Editing an antibody Fv against a bacterial cupin protein

The target is the (S)-ureidoglycine aminohydrolase cupin domain-containing protein from Pseudomonadota.

Target sequence: MTQIIVDHNPSEEKLKQLGVSSWSIWDCAPSKFPLNFDSATESAYVLEGEIHVTPQGGETVVIKAGDFVVFPKGLKSNWEVTKQLKKHYKHS

Starting Fv, numbered sequentially along each chain: VH: QVQLVQSGAEVKKPGASVKVSCKASGYTFTSYDMHWVRQAPGQGLEWIGKIEPHDSETHFNQKFEDRATLTVDRSTSTVYMELSSLRSEDTAVYYCAKGLHSPGVYWGQGTTVTVSS VL: DIQMTQSPSSLSASVGDRVTITCRTSGNVYGFLAWYQQKPGKAPKLLIYNAKNLADAVPSRFSGSGSGTDYTLTISSLQPEDFATYYCQHSYDIPFTFGGGTKVEIK

A model of the two together, with the target as the first chain:
């Protein structure tokens, strides 16, 4: 199971309950690179920017500022950061 | 004004352990990984590992995995690095560094650890 | 593990010289590369992040370039305060690794 799950409109209550504001922050300039989730699932909340994530053998998912996303363990993907990205993230 | 203040210099004998502290202030402590990097006299920089303060998850350079331990006290915003089974080649300055992958990277002042008989 | 090879290991230069330092990586780091300056007895100082972006309060004579496995730090006109050791570091994958350093000395 390697489906990317996106919540385009996460409630403030959901984000607070998950403790998103205390999660690690990652910054990334516009770029293209492969990213595989071999070791863990990543949950993320995008603070700024935009990414286009293409799973191996799947269709591109666009993830923008304000979106909550789950990248499941086992996902093999190609990332295109189209706008300067900042996100909270947590591995599980 | 990010500050990383490390504990003082240590002198140890071979076979002992050392525990170095790094107290952070001036930023949201749990939002940035804390890294440890060492530098032997006259040598380059060597990454030891990192800790994610919000959940205490750690990742290590394989070279140190059997001897290094990273812990966090979230109530005092302090990270600890412990290195066991010390040898003379562990003599180095040990640095903590916030967010070694971001434009907001900041380094502690360093802690000299000397291992001698 | 991604190995970082800096060249040269040392160089002698005069004030006003253009200095170029290279960092070659054993695998693609996709621009997740930083450059640090270190003076004796001091912690490293960030100069360049993400291969080409100048860190805050760093003079514009410093610049970074490159992609893939080949990265370059350039000092366009060397100043007296620039005599130091320079390190590249990647943050693409665990473990993070540093280049062996380049010592820039006065000629």
């Amino acid at each position: 199971m390697t489906q990317i799950i996106v919540d385009h409109n996460p409630s403030e209550e959901k984000l607070k309950q998950l403790g998103v504001s205390s999660w690690s922050i990652w910054d990334c300039a516009p770029s293209k690179f492969p990213l595989n989730f071999d070791s863990a699932t990543e949950s993320a909340y995008v603070l700024e920017g935009e990414i286009h994530v293409t799973p191996q053998g799947g269709e591109t998912v666009v993830i923008k500022a304000g979106d909550f996303v789950v990248f499941p363990k086992g996902l093999k993907s190609n990332w295109e950061v189209t706008k300067q990205l900042k996100k909270h993230y947590k591995h599980s | 004004q990010v500050q990383l203040v490390q504990s003082g210099a240590e002198v140890k004998k071979p076979g002992a352990s050392v525990k170095v502290s790094c107290k952070a202030s001036g930023y949201t402590f749990t939002s940035y990984d804390m890294h440890w990097v060492r530098q032997a006299p006259g040598q380059g920089l060597e990454w030891i590992g990192k800790i994610e303060p919000h959940d205490s998850e750690t990742h290590f350079n394989q070279k140190f995995e059997d001897r290094a331990t990273l812990t966090v006290d979230r109530s005092t915003s302090t990270v600890y690095m412990e290195l066991s089974s010390l040898r003379s080649e562990d003599t180095a300055v040990y640095y903590c560094a916030k967010g070694l992958h971001s434009p907001g990277v900041y380094w502690g002042q360093g802690t000299t650890v000397t291992v001698s008989s | 593990d991604i190995q970082m090879t800096q060249s040269p290991s040392s160089l002698s230069a005069s004030v006003g010289d253009r200095v170029t330092i290279t960092c070659r990586t054993s695998g693609n780091v996709y621009g997740f590369l930083a450059w640090y300056q270190q003076k004796p007895g001091k912690a490293p100082k960030l100069l360049i992040y993400n291969a080409k972006n100048l860190a805050d309060a760093v003079p514009s004579r410093f610049s970074g370039s490159g992609s893939g496995t080949d990265y370059t730090l350039t000092i366009s006109s060397l100043q007296p305060e620039d005599f130091a050791t320079y390190y590249c570091q990647h943050s693409y994958d665990i473990p993070f690794t540093f280049g062996g350093g380049t010592k820039v000395e006065i000629k």

All structures and binding changes described here are computed predictions, not laboratory measurements.

Q: Would glycine in place of heavy-chain Ser31, with leucine in place of heavy-chain Tyr32, likely compromise the binder's hold on the target?

A: Unlikely; the predicted hold stays about the same, and the starting design remains the current lead. In CDR-H1, glycine keeps the backbone-to-backbone hydrogen bond with target Ile25 but loses serine's packing there and its bond to the target's Trp23 backbone. Leucine only grazes Ile25, where tyrosine rests against it. New contacts, from heavy-chain Glu52 to target His91 and heavy-chain Asp55 to target Lys90, may offset these losses.

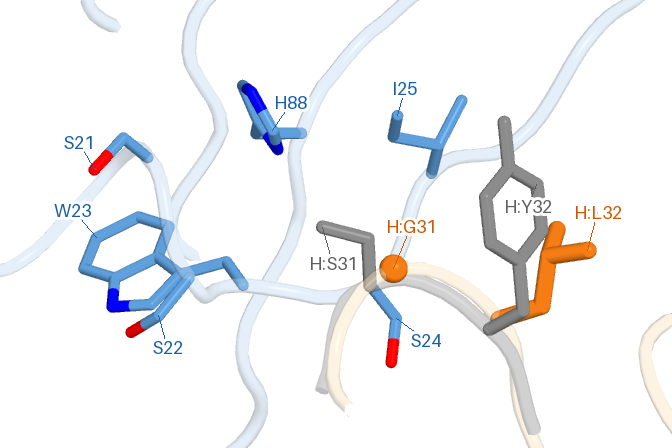
Glycine and leucine in place of heavy-chain Ser31 and Tyr32 near target Trp23 and Ile25, with old side chains gray, new ones orange and target residues blue. Only one of the repeated predictions is pictured each time, with dashes for its possible hydrogen bonds; the text goes by what most predictions agree on, which may be fewer bonds.

Q: With asparagine in place of heavy-chain Ser31, is binding stronger or weaker?

A: Far stronger, by prediction, and this variant becomes the current lead. Asparagine keeps serine's contacts with target Trp23 and Ile25 and adds a hydrogen bond to the backbone of target Ser21. Its longer side chain ends in an amide, which probably reaches backbone carbonyls that a short hydroxyl cannot bridge. Elsewhere, heavy-chain His54 settles against target Ser22, and light-chain Tyr92 against target Phe33.

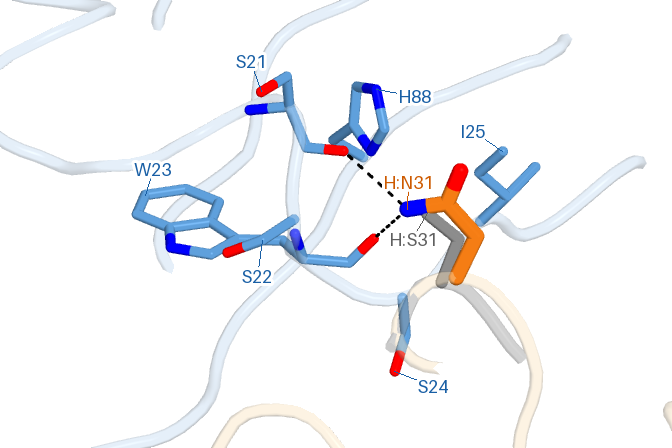
Asparagine in place of heavy-chain Ser31, beside target Ser21, Trp23 and Ile25.

Q: Would a variant with tyrosine in place of heavy-chain Thr30 be preferred over the current lead for engaging the target?

A: No, the current lead is predicted to bind better. This CDR-H1 threonine both touches target Ser22 and hydrogen-bonds to its backbone. Tyrosine keeps only the packing, presumably because its hydroxyl sits too far out to make the same bond.

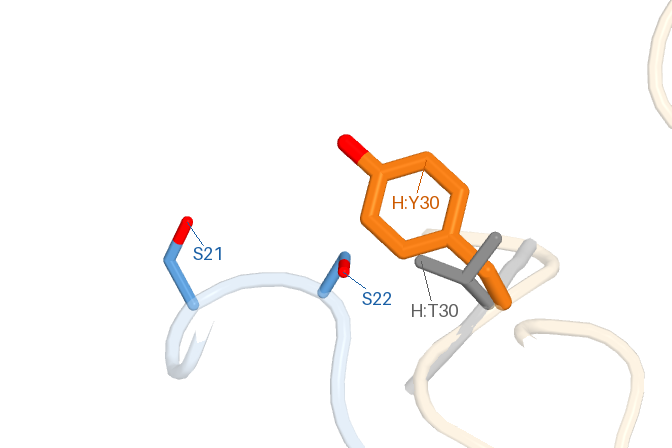
Tyrosine in place of heavy-chain Thr30, beside target Ser21 and Ser22.

Q: Does valine in place of heavy-chain Glu57, with leucine in place of light-chain Phe32, favour binding or disfavour it?

A: The pair disfavours predicted binding and is dropped. In CDR-L1, phenylalanine lies against target Trp26, Cys28 and Phe33, whereas leucine reaches only Phe33. A broad ring probably suits this largely aromatic patch better, and new contacts with target Asp27 and Ala29 do not rescue the variant. Valine also loses glutamate's faint touch on target His91, so neither edit can be blamed alone.

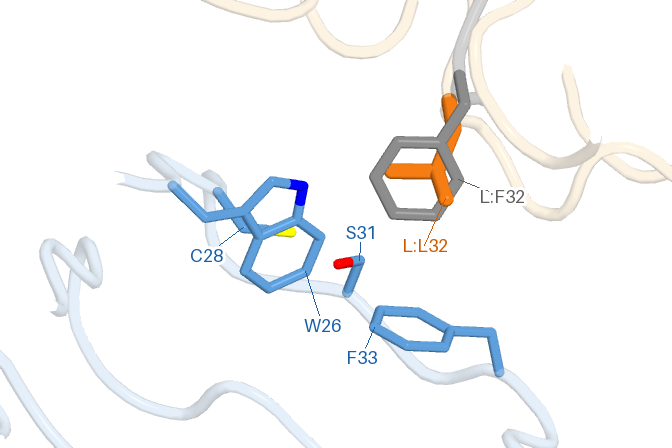
Leucine in place of light-chain Phe32, beside target Trp26, Cys28 and Phe33.

Q: Might a variant with serine in place of heavy-chain Asn31 and threonine in place of heavy-chain Leu100 be expected to bind more poorly?

A: Yes, far poorer binding is expected, so the current lead stands. Serine gives up the hydrogen bond to the target's Ser21 backbone, while position 100 in CDR-H3 makes no lasting target contact with either side chain. Undoing the asparagine edit is the likelier cause, though threonine could also affect its loop.

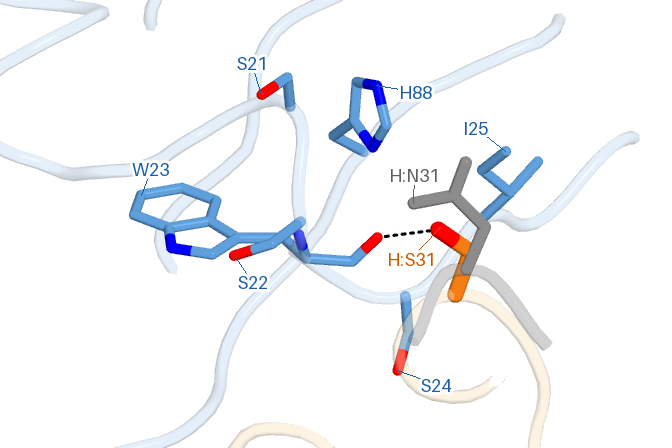
Serine in place of heavy-chain Asn31, beside target Ser21, Trp23 and Ile25.

Q: Could asparagine in place of heavy-chain Ser102, with isoleucine in place of light-chain Gly31, give the binder a tighter hold?

A: Yes, the modelled hold is tighter, and both edits join the current lead. Glycine offers the target nothing here, whereas isoleucine extends a nonpolar side chain from CDR-L1 onto target Ala29 and Ser31. The new CDR-H3 asparagine brushes target Asp27, as serine does, and also target Ile25. The added packing plausibly explains the gain, but this step does not separate the edits.

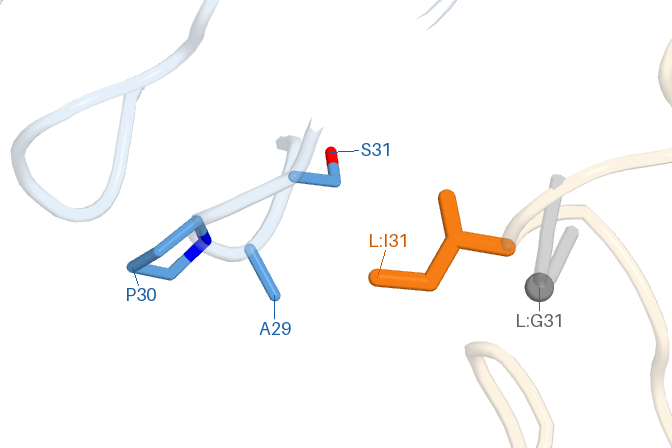
Isoleucine in place of light-chain Gly31, beside target Ala29, Pro30 and Ser31.

Q: Would serine in place of heavy-chain Asn31, with asparagine in place of heavy-chain His101, likely compromise the hold?

A: Yes, the predicted hold suffers greatly, and neither edit is kept. The bond to the target's Ser21 backbone disappears again, and heavy-chain Asp33 loses its hydrogen bond to target Tyr89. His101 has no stable target contact in the current lead, and its replacement merely skims target Trp26 and Tyr89, apparently offering little in return.

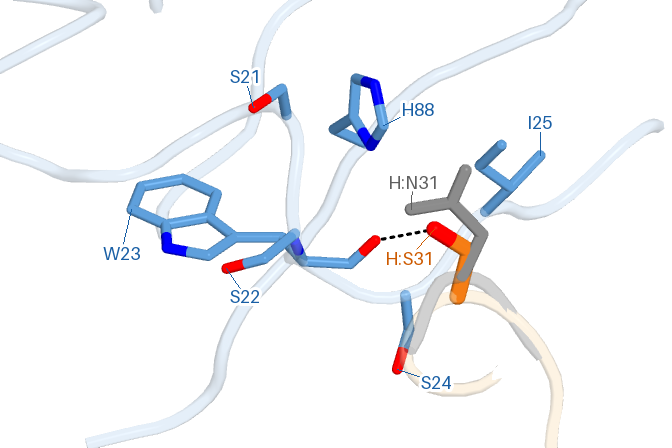
Serine in place of heavy-chain Asn31, with the target stretch from Ser21 to Ile25.

Q: Which word fits binding with aspartate in place of heavy-chain Asn31 and glycine in place of heavy-chain Asn102: stronger or weaker?

A: Weaker, by a large predicted margin, so both edits are discarded. Aspartate retains the contacts with target Ile25 but loses the hydrogen bonds to the backbone of target Ser21 and Trp23. Glycine gives up only glancing contacts, and heavy-chain Thr30 no longer rests on target Ser22. The lost hydrogen bonds look most important, although the edits come together.

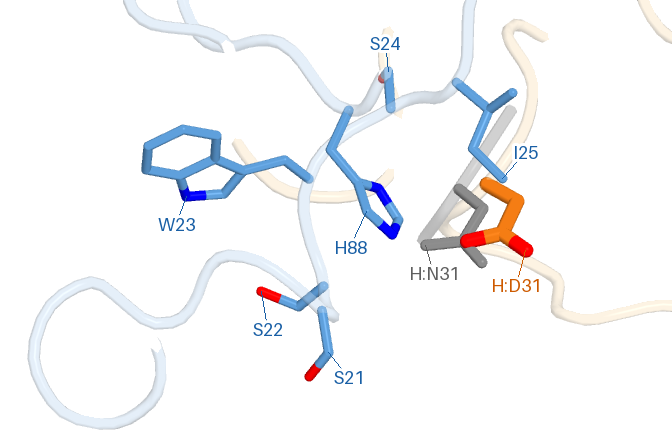
Aspartate in place of heavy-chain Asn31, beside target Ser21, Trp23 and Ile25.

Q: Would a variant with proline in place of heavy-chain His101 be preferred over the current lead?

A: No; neither is predicted to bind better, and histidine stays. Neither residue engages the target consistently in this comparison, and CDR-H3 seems to tolerate proline's restricted backbone here.

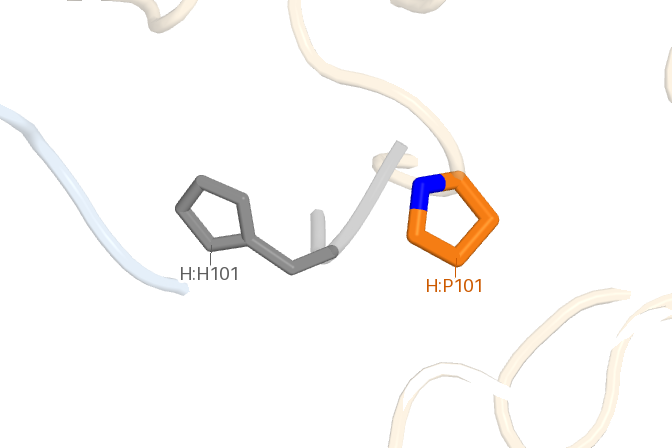
Proline in place of heavy-chain His101, with the old binder laid onto the new pose and no target residue close enough to draw.

Q: Does methionine in place of light-chain Tyr92 favour binding or disfavour it?

A: Neither, the prediction suggests, so tyrosine remains. This CDR-L3 tyrosine hydrogen-bonds to the backbone of target Pro34, which methionine hardly reaches. Heavy-chain Asp33 also loses its bonds to target Ser24 and Tyr89. The contacts do not explain why these losses carry no clear cost.

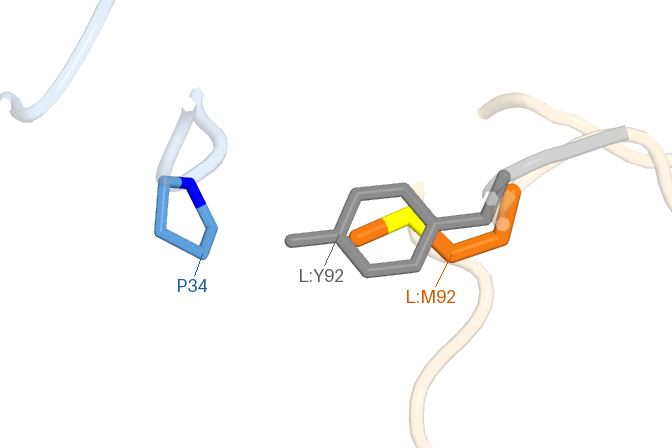
Methionine in place of light-chain Tyr92, beside target Pro34.

Q: Might arginine in place of heavy-chain His101, with lysine in place of heavy-chain Pro103, be expected to make binding poorer?

A: No; similar binding is expected, and the current lead is unchanged. Arginine gains packing against target Trp26, and heavy-chain Asn102 bonds to the backbone of target Asp27. Lysine, like the proline it replaces, finds no steady partner. Neither new positive charge forms a salt bridge with nearby Asp27.

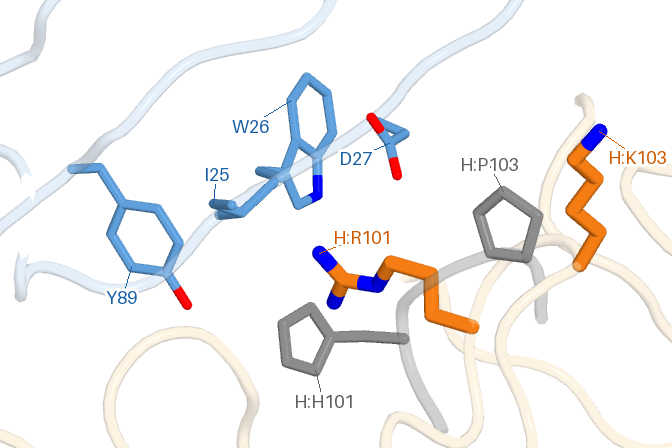
Arginine and lysine in place of heavy-chain His101 and Pro103, near target Trp26 and Asp27.

Q: Could lysine in place of heavy-chain Tyr32 give the binder a tighter hold?

A: No, the computed hold is looser, and tyrosine is retained. Lysine forms a salt bridge with target Asp27 but abandons tyrosine's packing on target Ile25, and heavy-chain His54 loses contact with target Ser24. Charged groups must shed water to pair, so the bridge may return too little to cover the lost packing.

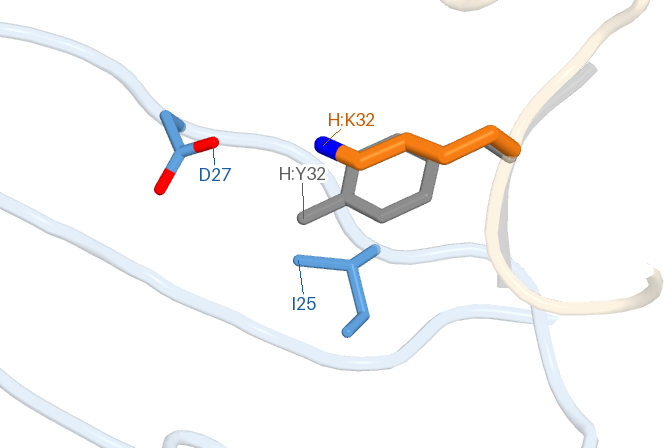
Lysine in place of heavy-chain Tyr32, beside target Ile25 and Asp27.

Q: Would isoleucine in place of heavy-chain Tyr32, with aspartate in place of heavy-chain Asn102, likely compromise the hold?

A: Yes, the pair is predicted to compromise it and is set aside. Isoleucine, though nonpolar, does not reproduce tyrosine's contact with target Ile25. Aspartate puts a negative charge near target Asp27, where asparagine is neutral. Lost packing, charge repulsion or both could be responsible.

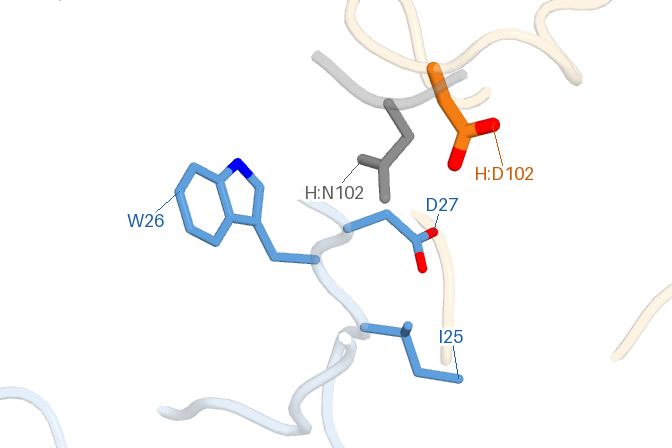
Aspartate in place of heavy-chain Asn102, near target Ile25, Trp26 and Asp27.

Q: With phenylalanine in place of heavy-chain Tyr32 and tyrosine in place of heavy-chain Asp33, is binding stronger or weaker?

A: Far weaker in the prediction, and the current lead stays. The variant cannot be placed reliably on the target, so its contacts are unknown. In the current lead, Tyr32 meets target Ile25, while Asp33 hydrogen-bonds to target Ser24 and Tyr89. Exchanging that small carboxylate for a bulky ring seems more disruptive than removing a hydroxyl next door, but neither edit is tested alone.

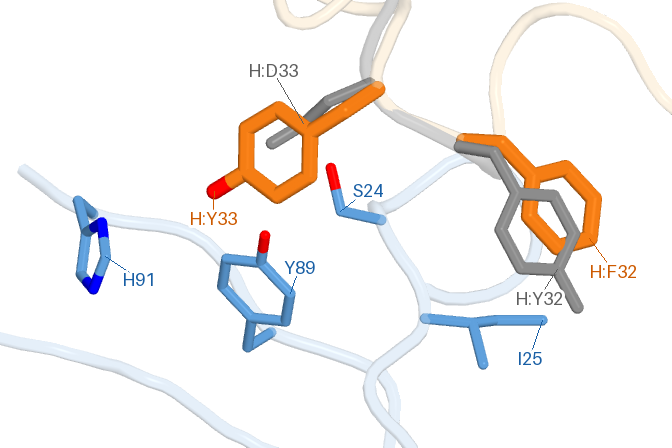
Phenylalanine and tyrosine in place of heavy-chain Tyr32 and Asp33, laid onto the earlier design's pose near target Ser24, Ile25 and Tyr89.

Q: Would a variant with only aspartate in place of heavy-chain Asn31 be preferred over the current lead?

A: No, the current lead is predicted to bind far better and keeps its asparagine. The contacts with target Ile25 survive, but the bonds to the backbone of target Ser21 and Trp23 vanish. Aspartate has nearly the same shape, so chemistry is the likely cause: its charged carboxylate cannot donate hydrogen bonds to carbonyl oxygens and may repel them.

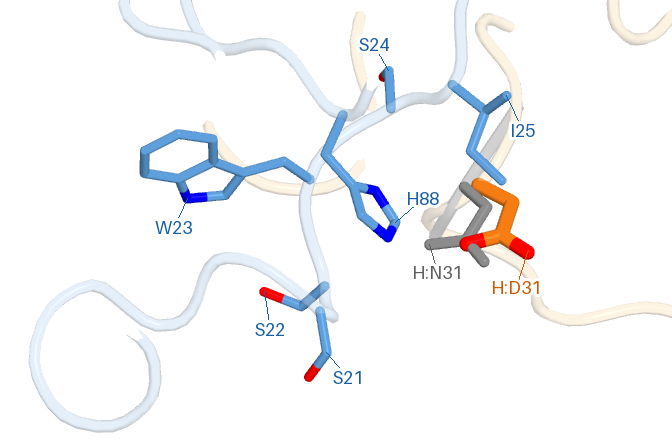
Aspartate in place of heavy-chain Asn31, with the target stretch from Ser21 to Ile25.

Q: Does proline in place of heavy-chain His101, with lysine in place of light-chain Asn53, favour binding or disfavour it?

A: Neither, as modelled, and the edits are not carried forward. Position 101 again lacks a steady contact with either residue. In CDR-L2, lysine trades asparagine's slight touch on target Ala29 for a hydrogen bond to target Gln84. Such a bond from a flexible side chain may be worth little in competition with water.

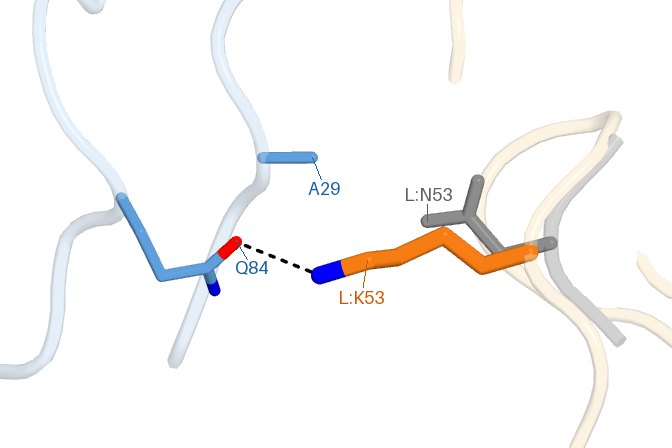
Lysine in place of light-chain Asn53, near target Ala29 and Gln84.

Q: Might a variant with serine in place of heavy-chain Pro53 and tyrosine in place of heavy-chain Glu57 be expected to bind more poorly?

A: No; it is expected to bind better and becomes the current lead. In CDR-H2, tyrosine lies against target His91 and Ser92, where glutamate has no lasting contact. Heavy-chain Glu52 now packs against and hydrogen-bonds to His91, and heavy-chain Asn31 adds a bond to the target's Ser22 backbone. Neither proline nor serine at position 53 engages the target, but that edit may let the loop adjust, so credit belongs to the pair.

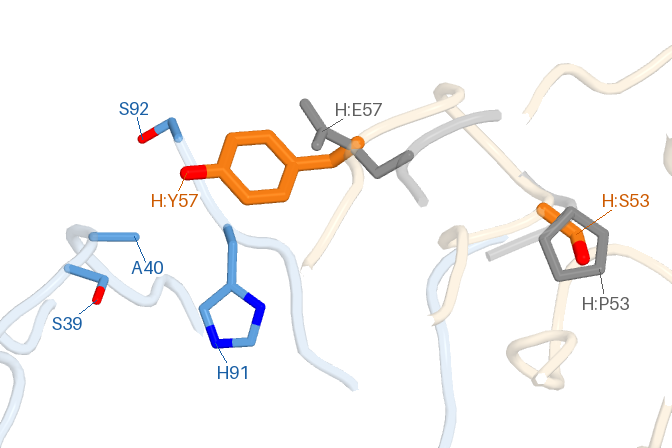
Serine and tyrosine in place of heavy-chain Pro53 and Glu57, with target Ser39, Ala40, His91 and Ser92.

The best design overall carries heavy-chain Asn31, Ser53, Tyr57 and Asn102, together with light-chain Ile31. It is predicted to bind far better than the starting Fv, and its interface is modelled with confidence.

Its sequence: VH: QVQLVQSGAEVKKPGASVKVSCKASGYTFTNYDMHWVRQAPGQGLEWIGKIESHDSYTHFNQKFEDRATLTVDRSTSTVYMELSSLRSEDTAVYYCAKGLHNPGVYWGQGTTVTVSS VL: DIQMTQSPSSLSASVGDRVTITCRTSGNVYIFLAWYQQKPGKAPKLLIYNAKNLADAVPSRFSGSGSGTDYTLTISSLQPEDFATYYCQHSYDIPFTFGGGTKVEIK

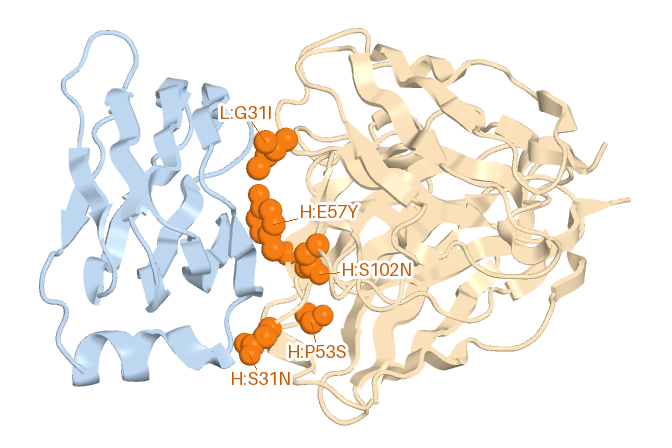
The whole final complex, with the target pale blue, the binder pale orange and side chains that differ from the start as orange spheres.

The predictions most clearly favour a binder that hydrogen-bonds to the target's backbone from Ser21 to Ile25. Heavy-chain position 31 does best with asparagine, a neutral donor with enough reach. Around it, the favoured heavy-chain residues are Thr30, with a short hydroxyl-bearing side chain at target Ser22, and Tyr32, with a ring on target Ile25, although leucine is tolerated there in one pairing. Small, polar Asp33 probably suits target Ser24 and Tyr89.

On the evidence of paired edits, the predictions also favour packing on both sides: an aromatic ring at light-chain 32 against target Trp26, Cys28 and Phe33, a nonpolar side chain at light-chain 31 near target Ser31, and tyrosine at heavy-chain 57 against target His91 and Ser92. The edits tried at heavy-chain 101 and 103 and light-chain 53 and 92 bring no predicted gain.

The things to avoid are serine or aspartate at heavy-chain 31, a bulky ring at heavy-chain 30 and probably 33, trading the packing on target Ile25 for a salt bridge, and possibly a negative charge beside target Asp27.